The starting design is a nanobody of 115 residues, set against an HPt domain-containing protein from Gammaproteobacteria. It leans on the target with all three of its CDR loops and part of its framework. Everything here, structures and outcomes alike, was computed by a prediction model, and no binding was measured in a lab.

Target: MTNHVDRFQQALTVLAGHGHIKQRLIKAYEDHLDDIDEDELPIAMKQAYADLRQSMHQVTPLNGETPVCASVRKMSPEDACECASHVVVIFGELSRLRDDLAAGLPRSDDDPARVPPFLIKSV

Starting binder: QVQLVESGGALVQPGGSLRLSCAASGFSGRILSERWYRQAPGKEREWVAGMLRSGKSPSYEDSVKGRFTISRDDARNTVYLQMNSLKPEDTAVYYCNVLTLNIYWGQGTQVTVSS

Predicted complex (target, then binder):
Amino acid sequence: MTNHVDRFQQALTVLAGHGHIKQRLIKAYEDHLDDIDEDELPIAMKQAYADLRQSMHQVTPLNGETPVCASVRKMSPEDACECASHVVVIFGELSRLRDDLAAGLPRSDDDPARVPPFLIKSV
Amino acid sequence: QVQLVESGGALVQPGGSLRLSCAASGFSGRILSERWYRQAPGKEREWVAGMLRSGKSPSYEDSVKGRFTISRDDARNTVYLQMNSLKPEDTAVYYCNVLTLNIYWGQGTQVTVSS
């Protein structure tokens, strides 16, 4: 298991800090997320990350600025918050999967109570 | 309770067209994106198309660009996948996927492209 969950946690720590949302998003992404190999992510999160990466690189930089800075500069505040929400959802899924693997529990979407099967083994 | 119900899968000849639908209900949070995935026999599930809820440009996997179109009808809470110029390699179970702060999957609809 890679430690990509730790990268998303670090990015969230920056996003939870102070300052304007766009400044926090640029720093969180550039410092922690920009070089993740999306093939190392679970299938649903691979595309969430790809969507995030596309948003963060959609504007061609000028005058030596980074692509991330150029792209976030052009976002509405709502777009920046949506990007931050992608970081949240990816962190949540990676955290759940790491906890399930550490506990030796299978991941199941058929269990609406979300009780890991390991907790029911005494049955 | 969140429900995603796919429909529209069928047997079709190469070069044909199908429109898949995904009716969504019961969401209590903000939807971030709607997506379509597919899984062919013996292969891993793969992303096909998606659109962000903000109404930004849709995105597509390279092999379906120009042939498939994702769209959304907000009044009906339904996401569509229009599939044109179908090829045998498009044969798969197609899954609707909705991303909020949680991940929701439909049960899938079978598309078979065969002469």
């Amino acid at each position: 298991m890679t430690n990509h969950v730790d990268r998303f946690q670090q990015a969230l720590t920056v996003l939870a800090g102070h300052g304007h949302i766009k400044q926090r998003l640029i720093k969180a992404y550039e410092d922690h997320l920009d070089d993740i190999d999306e093939d190392e992510l679970p299938i649903a999160m691979k595309q969430a990350y790809a969507d995030l990466r596309q948003s963060m690189h959609q504007v061609t930089p000028l005058n030596g600025e980074t692509p991330v800075c150029a792209s976030v500069r052009k976002m509405s505040p709502e777009d920046a918050c949506e990007c931050a929400s992608h970081v949240v959802v990816i962190f949540g899924e990676l955290s759940r999967l790491r906890d399930d693997l550490a506990a030796g529990l299978p991941r199941s979407d058929d269990d609406p109570a979300r009780v890991p099967p390991f907790l029911i083994k005494s049955v | 309770q969140v429900q995603l119900v796919e429909s529209g899968g069928a047997l079709v000849q190469p070069g044909g067209s199908l429109r898949l639908s995904c009716a969504a209900s019961g969401f209590s949070g903000r939807i971030l994106s709607e997506r379509w995935y597919r899984q062919a026999p013996g292969k891993e599930r793969e992303w096909v198309a998606g659109m962000l809820r903000s109404g930004k440009s849709p995105s597509y996997e390279d092999s379906v660009k120009g042939r498939f179109t994702i769209s959304r009808d907000d009044a009906r809470n339904t996401v569509y996948l229009q599939m044109n110029s179908l090829k045998p390699e498009d044969t798969a179970v197609y899954y609707c996927n909705v991303l909020t702060l949680n991940i929701y999957w439909g049960q899938g609809t079978q598309v078979t492209v065969s002469s």

In the starting model, binder CDR1 places Leu32 against target Ser85 and His86, while the Arg35 side chain hydrogen-bonds to the backbone of target Ala44. In CDR2, Leu52 rests on target Asp51 and Ser54 hydrogen-bonds to target Glu82. In CDR3, Leu99 and Leu101 meet target Val89 and Val88, and Ile103 sits among target Ala44, Met45 and Glu93. Framework residues Tyr37 and Trp47 cover target Ile43 and Gln47. The site is therefore mixed: greasy patches with acidic residues among them. This design is the first baseline.

## Step 1: Leu32 and Leu101

The model says Leu32His together with Leu101Phe weakens the interface with the target, and by a wide margin. The baseline stayed put. Leu32 had been lying against target Ser85 and His86, and Leu101 against target Val88. With both changed, the model found no dependable placement for the binder, so there are no new contacts to read. One possible reason is that histidine is more polar than the leucine it replaced, but the pair was not separated.

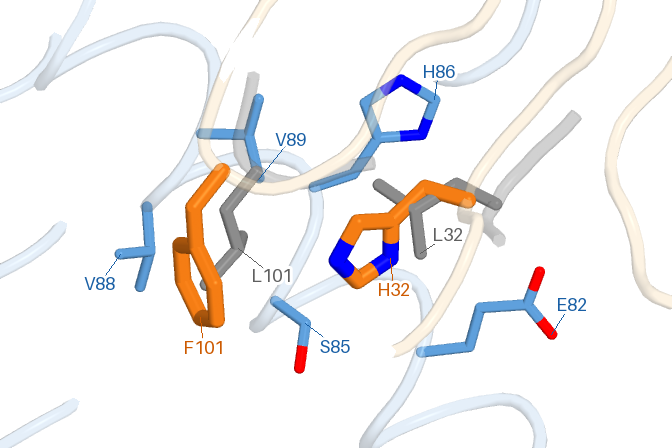
Leu32His and Leu101Phe beside target Glu82, Ser85, His86, Val88 and Val89, with the old side chains gray, the new ones orange and the target's residues blue. In every panel, a dashed line is a polar contact in that particular model; the description keeps to bonds found in a majority of the models.

## Step 2: Leu32

Leu32Tyr in the binder: predicted to weaken binding to the target, again heavily. The baseline was kept. This mutation came alone, so the fall belongs to it. Leucine's contact with target Ser85 and His86 gave way to a model with no settled docking. Tyrosine is larger and carries a hydroxyl, and its bulk may not suit the space leucine filled.

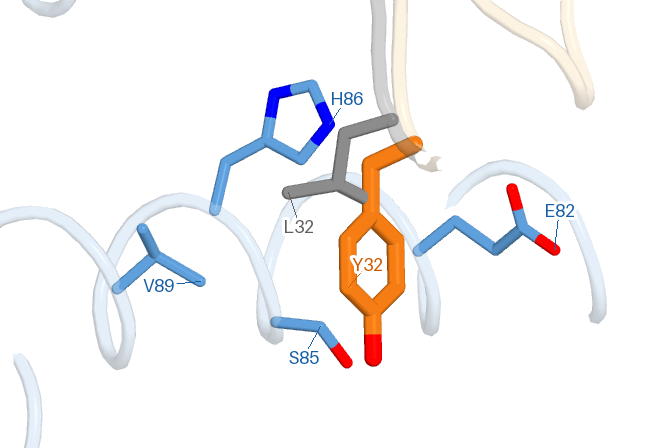
Leu32Tyr near target Glu82, Ser85, His86 and Val89.

## Step 3: Leu52 and Ile103

With Leu52Gly and Ile103His present, the binder's hold on the target is predicted to loosen badly. The baseline did not change. Leu52 had rested on target Asp51, and Ile103 had nestled among target Ala44, Met45 and Glu93. Afterwards neither residue had a contact that could be trusted. Glycine has no side chain to offer and histidine is more polar than isoleucine, so lost greasy contact is a plausible cause, though the shares of the two are unknown.

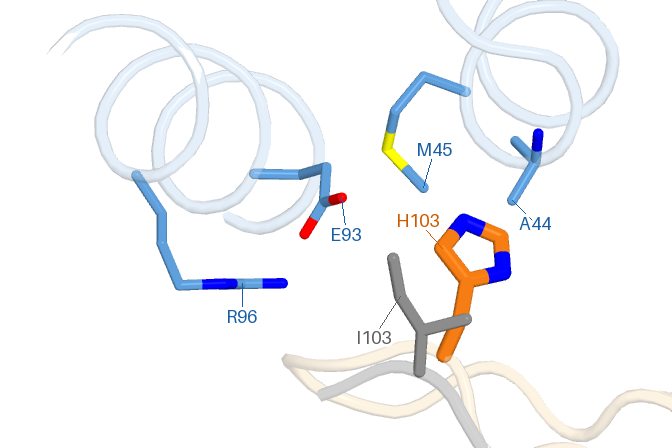
Ile103His, with the variant laid onto the earlier design's pose, near target Ala44, Met45, Glu93 and Arg96.

## Step 4: Leu52

I'd call Leu52His a loser for binding the target, with a large predicted drop. The baseline held. Here position 52 was tested by itself. Leucine had touched target Asp51, and with histidine the model could no longer seat the binder reliably. Histidine is usually mostly uncharged at neutral pH, so it may have given up leucine's greasy surface without bringing a dependable positive charge to the acid.

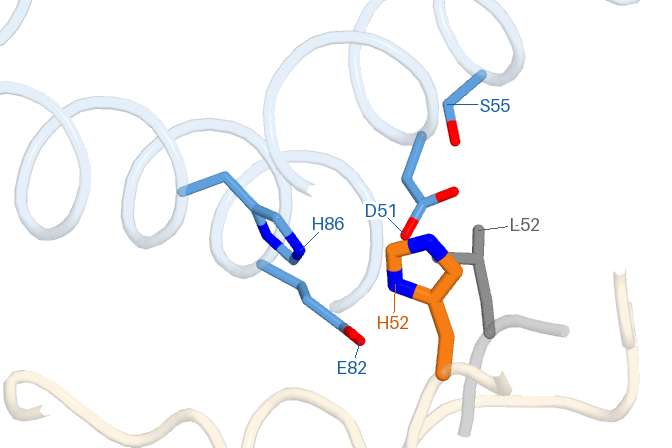
Leu52His near target Asp51, Ser55, Glu82 and His86.

## Step 5: Leu32, Ser59, Leu101 and Ile103

The model says the set Leu32Ile, Ser59Leu, Leu101Phe and Ile103Tyr weakens the interface with the target severely. The baseline remained. Three of these positions had been in contact: Leu32 with target Ser85 and His86, Leu101 with target Val88, and Ile103 with target Ala44, Met45 and Glu93. Ser59, in CDR2, had no steady contact to lose. No reliable docking came back. The two new aromatic rings may be too large for their places, but four changes at once leave the cause open.

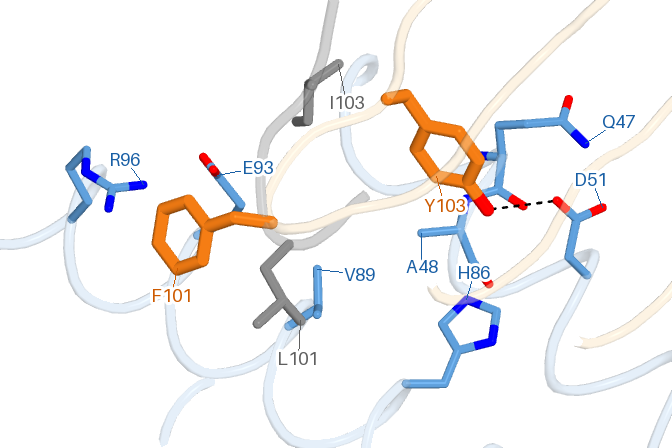
Ile103Tyr and Leu101Phe near target Gln47, Ala48, Asp51, His86, Val89, Glu93 and Arg96.

## Step 6: Ser54 and Lys56

Ser54Leu plus Lys56Gly in the binder: predicted to weaken binding to the target by a large amount. The baseline carried on unchanged. Both residues belong to CDR2. Ser54 had hydrogen-bonded to target Glu82, and Lys56 had made only light contact with target Asp79. The new model gave no trustworthy arrangement. Leucine's side chain cannot hydrogen-bond and glycine carries no charge, so this acidic edge may have lost polar partners. Which loss mattered more cannot be told.

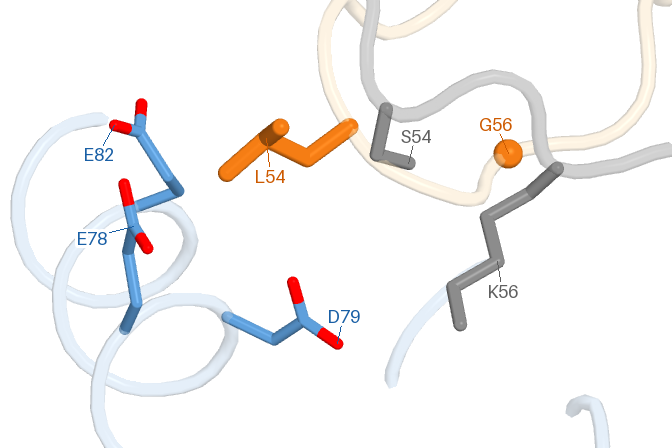
Ser54Leu and Lys56Gly near target Glu78, Asp79 and Glu82.

## Step 7: Leu52, Ser54, Leu99 and Thr100

Given Leu52Ala, Ser54Thr, Leu99Ile and Thr100Lys, the binder's hold on the target is expected to loosen greatly. The baseline was not replaced. Before the change, Leu52 met target Asp51, Ser54 hydrogen-bonded to target Glu82, and Leu99 covered target Val89, which Thr100 only grazed. Afterwards the docking was too uncertain to interpret. Threonine keeps serine's hydroxyl, so lost polarity at 54 is not an obvious culprit. Alanine's smaller surface at 52 may have contributed.

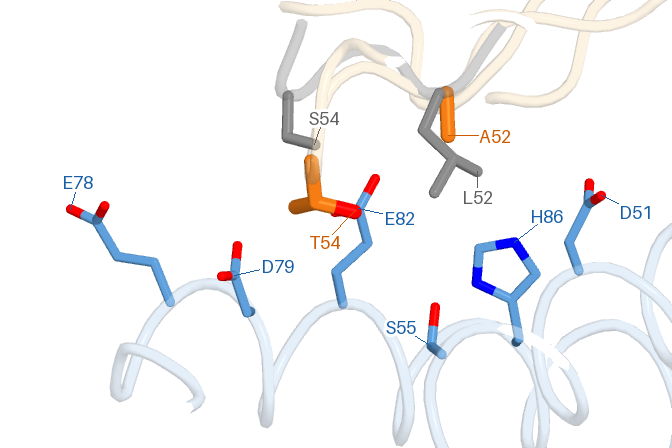
Ser54Thr and Leu52Ala, with the variant laid onto the earlier design's pose, near target Asp51, Ser55, Glu78, Asp79, Glu82 and His86.

## Step 8: Ser54

I'd call Ser54Leu a loser for binding the target, by a large predicted margin. The baseline stood. This time the mutation was alone. Serine's hydrogen bond to target Glu82 was the contact at stake, and the model with leucine settled on no clear docking. A greasy side chain cannot replace that bond, which may be why this version suffered.

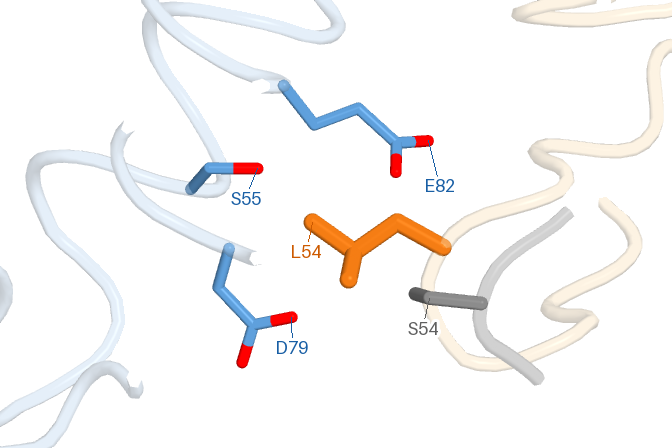
Ser54Leu near target Ser55, Asp79 and Glu82.

## Step 9: Leu52

The model says Leu52Arg strengthens the interface with the target, a plain gain. It became the new baseline. Leucine had only rested on target Asp51. The arginine side chain still lay against Asp51, and also hydrogen-bonded to that residue's backbone and to target Ser55, and formed a salt bridge with target Glu82. A long, positively charged side chain probably suits this acidic spot better than a greasy one.

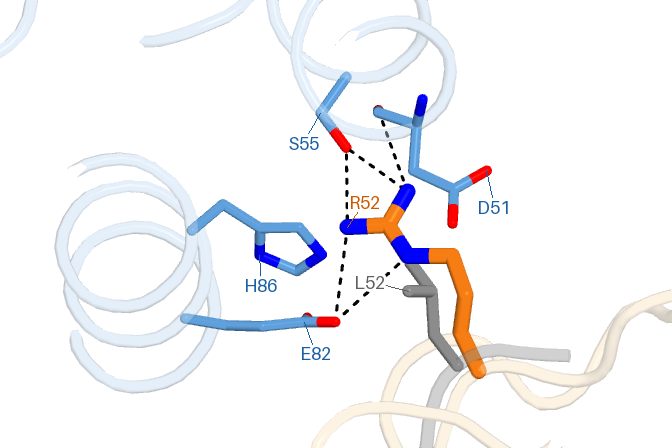
Leu52Arg near target Asp51, Ser55, Glu82 and His86.

## Step 10: Leu32 and Ser54

Leu32Tyr with Ser54Leu in the binder: predicted to weaken binding to the target, and strongly. The Arg52 baseline was retained. Leu32 had been against target Ser85 and His86, and Ser54 had been hydrogen-bonded to target Glu82. Even with Arg52 in place, the docking became unreadable. Tyrosine's bulk and leucine's lack of polarity may both count here, but the pair cannot be split.

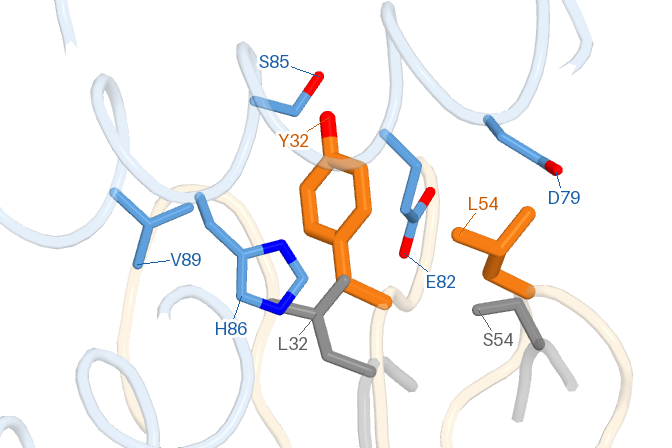
Leu32Tyr and Ser54Leu near target Asp79, Glu82, Ser85, His86 and Val89.

## Step 11: Arg52 and Leu99

With Arg52Ser and Leu99Met in place, the binder's hold on the target is predicted to loosen, by a plain rather than drastic amount. The baseline kept its arginine. Ser52 retained only a faint touch on target Glu82, losing arginine's bonds to target Asp51, Ser55 and Glu82. Met99 reached target Ala48 and His86 as well as Val89. The binder also shifted: Arg35 swapped its bond to the Ala44 backbone for a salt bridge with target Asp51, and Leu101 left target Val88. The missing charge at 52 may explain the drop, though the mutations came together.

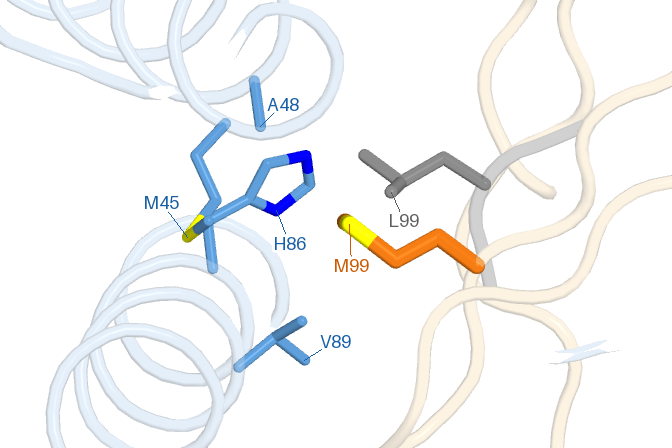
Leu99Met near target Met45, Ala48, His86 and Val89.

## Step 12: Leu99 and Asn102

I'd call Leu99Met plus Asn102Arg a winner for binding the target, with a plain predicted gain. The pair went forward as the new baseline. Met99 again touched target Ala48, His86 and Val89, where leucine had met only Val89. Asn102 had merely skimmed Val89, whereas Arg102 formed a salt bridge with target Glu93, despite lying close to the like-charged target Arg96. Arg35 gained a salt bridge with target Asp51, while Arg52 gave up its own contacts there. The new charge pairing at Glu93 may have helped, but credit is shared.

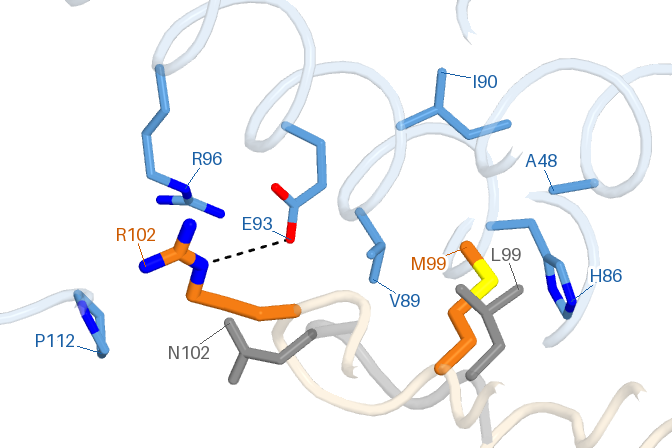
Leu99Met and Asn102Arg near target Ala48, His86, Val89, Ile90, Glu93, Arg96 and Pro112.

## Step 13: Leu32, Arg52, Thr100 and Arg102

The model says Leu32Ser, Arg52Tyr, Thr100Ser and Arg102Lys together weaken the interface with the target by a large margin. The baseline was unchanged. This time the docking could be read, and it had shifted. Ser32 hydrogen-bonded to target Glu82, and Tyr52 kept the bond to target Ser55 while spreading over Asp79, Glu82 and Cys83. Ser100 still only brushed target Val89. Lys102 lost target Glu93 and ended beside target Arg114. That trade of an opposite charge for a like one may have hurt, but the four effects are tangled.

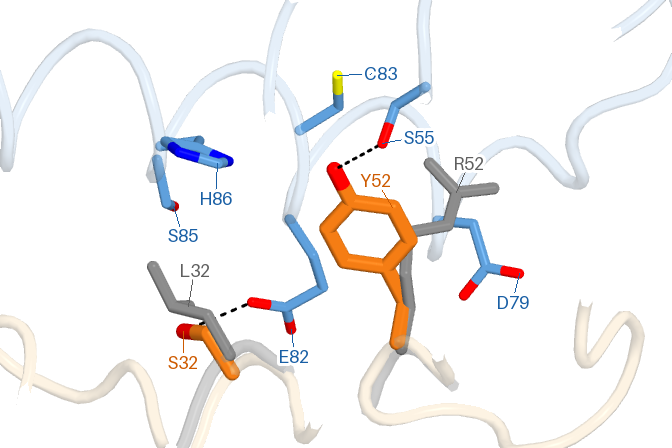
Arg52Tyr and Leu32Ser, with the old binder laid onto the new pose, near target Ser55, Asp79, Glu82, Cys83, Ser85 and His86.

## Step 14: Ser33, Arg35, Arg52 and Ile103

Ser33Gly, Arg35Phe, Arg52Val and Ile103Met in the binder: predicted to weaken binding to the target heavily. The baseline stayed. Arg35 had held a salt bridge with target Asp51, Arg52 a hydrogen bond to target Ser55, and Ile103 its greasy contacts plus a backbone hydrogen bond to target Glu93. Ser33 had only skimmed target His86. None of this could be traced afterwards. Removing two positive charges from a site rich in acids is a likely burden, but not an isolated one.

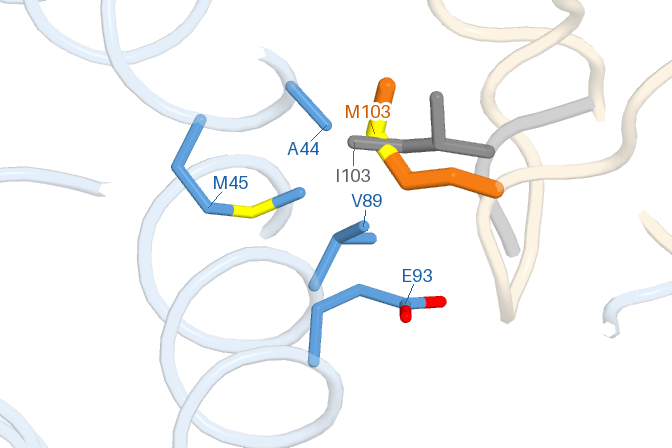
Ile103Met near target Ala44, Met45, Val89 and Glu93.

## Step 15: Ser54

With Ser54Leu present, the binder's hold on the target is predicted to hold, about level with the baseline. It was not carried forward. Serine had hydrogen-bonded to target Glu82. Leu54 lay against target Asp79 and Glu82, and its backbone made a hydrogen bond to Glu82. Binder Arg45 lost its contact with target Ile43. The same mutation had failed on the starting design, so its effect depends on its surroundings. The backbone bond may have made up for the lost hydroxyl.

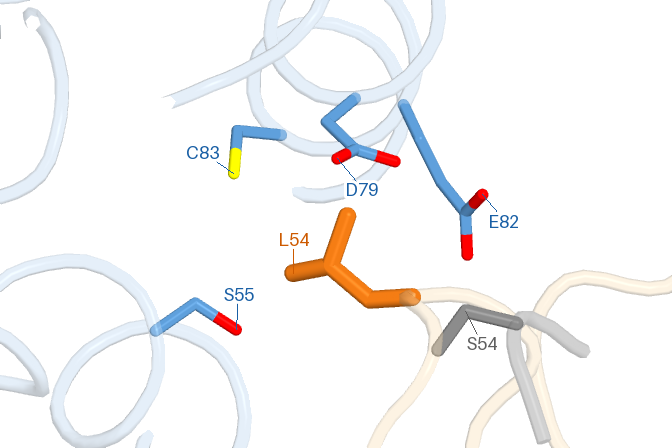
Ser54Leu, with the old binder laid onto the new pose, near target Ser55, Asp79, Glu82 and Cys83.

## Step 16: Arg35 and Ile103

I'd call Arg35Tyr with Ile103Leu a loser for binding the target, and the predicted loss was large. The baseline remained. Tyr35 still touched target Gln47 and hydrogen-bonded to target Asp51, but the salt bridge was gone. Leu103 kept target Met45, Glu93 and its backbone bond to Glu93, yet lost target Ala44. The binder shifted, and Leu32 came away from target His86. Losing the charge at 35 may matter, though so many surviving contacts leave the size of the fall partly unexplained.

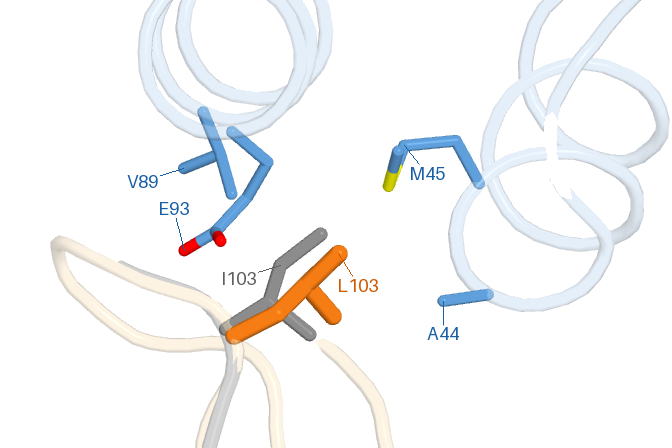
Ile103Leu, with the old binder laid onto the new pose, near target Ala44, Met45, Val89 and Glu93.

## Step 17: Leu32, Ser54, Thr100 and Leu101

The model says Leu32Met, Ser54Arg, Thr100Ser and Leu101Ile together strengthen the interface with the target, a plain gain. They were carried into the new baseline. Arg54 replaced serine's bond to target Glu82 with a salt bridge to target Asp79, a hydrogen bond to target Ser76, and contact with Glu78 and Glu82. Met32 lay against target Glu82 and Ser85. Ser100 and Ile101 made only slight contact with target Val89. Elsewhere, Arg30 gained a salt bridge with Glu82, and Arg52 regained target Asp51. Arg54's positive charge among acids is the likeliest help, though it was not tested alone.

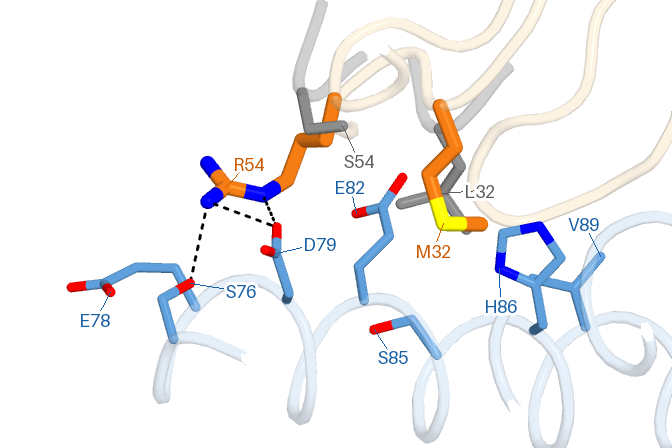
Leu32Met and Ser54Arg near target Ser76, Glu78, Asp79, Glu82, Ser85, His86 and Val89.

## Step 18: Arg54 and Ile101

Arg54Gly with Ile101Gly in the binder: predicted to weaken binding to the target, plainly but not drastically. The baseline stood. Gly54 had no steady contact, so arginine's links to target Ser76, Glu78, Asp79 and Glu82 all went. Gly101 still grazed target Val89, and now Arg96. The binder shifted, and Arg30 lost its salt bridge with Glu82, while Met32 and Arg52 lost contacts with Glu82 and Asp51. Missing charge at 54 is a reasonable explanation, with glycine at 101 a possible accomplice.

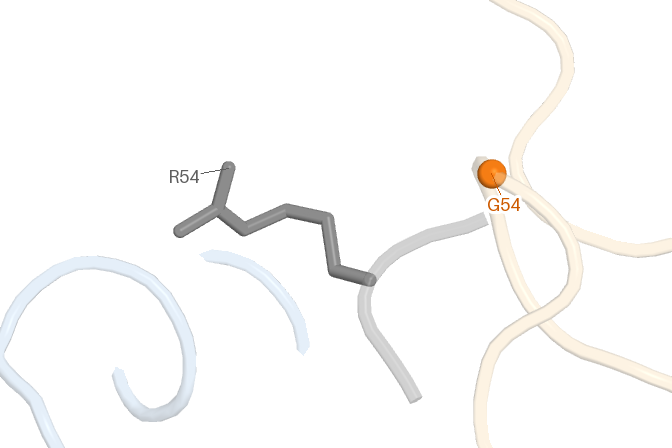
Arg54Gly, with the old binder laid onto the new pose; no target residue is close enough to be drawn.

## The best design and what this target wants

The best design overall was the one from step 17, predicted to be far better than the start. It carries Leu32Met, Leu52Arg, Ser54Arg, Leu99Met, Thr100Ser, Leu101Ile and Asn102Arg.

Final binder: QVQLVESGGALVQPGGSLRLSCAASGFSGRIMSERWYRQAPGKEREWVAGMRRRGKSPSYEDSVKGRFTISRDDARNTVYLQMNSLKPEDTAVYYCNVMSIRIYWGQGTQVTVSS

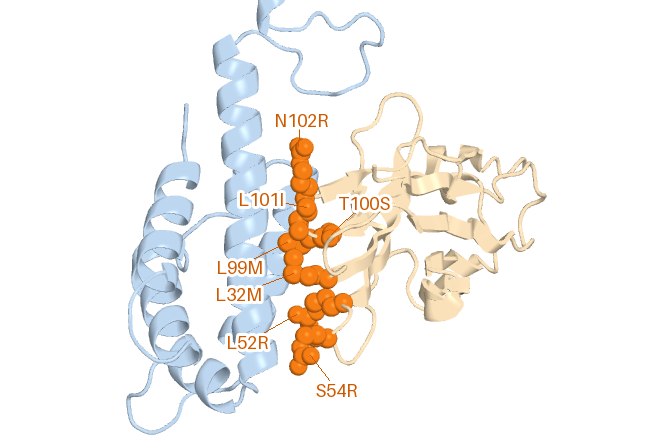
The whole final complex, with the target pale blue, the binder pale orange, and the side chains that differ from the start shown as orange spheres.

The predictions favor a binder that brings positive charge to this target's acids and keeps a greasy core in CDR3. Position 52 has the clearest case: arginine helped on its own, histidine failed on its own, and every group that removed the arginine fared worse. Arginine also looks favorable at 54, facing Asp79, and at 102, facing Glu93, but each arrived with other mutations. At 35, arginine pairs with Asp51, and both groups that replaced it lost heavily.

Between the charges, Ile103 covers Ala44, Met45 and Val89. Histidine, tyrosine, methionine and leucine there all appeared in losing groups, so keeping isoleucine is the safer reading, though none was tested alone. Methionine at 99 reaches Ala48, His86 and Val89, but it featured in one losing pair as well as a winning one. At 32, methionine came with a gain, while tyrosine alone did badly. Framework Tyr37, Trp47 and Trp105 add contacts with Ile43, Gln47 and Ala44, and were never varied.

The predictions advise against trading away the arginines at 52 and 35, or putting tyrosine at 32. Leucine at 54 calls for more caution than a ban: it failed on the starting design, yet was neutral once 52, 99 and 102 had changed.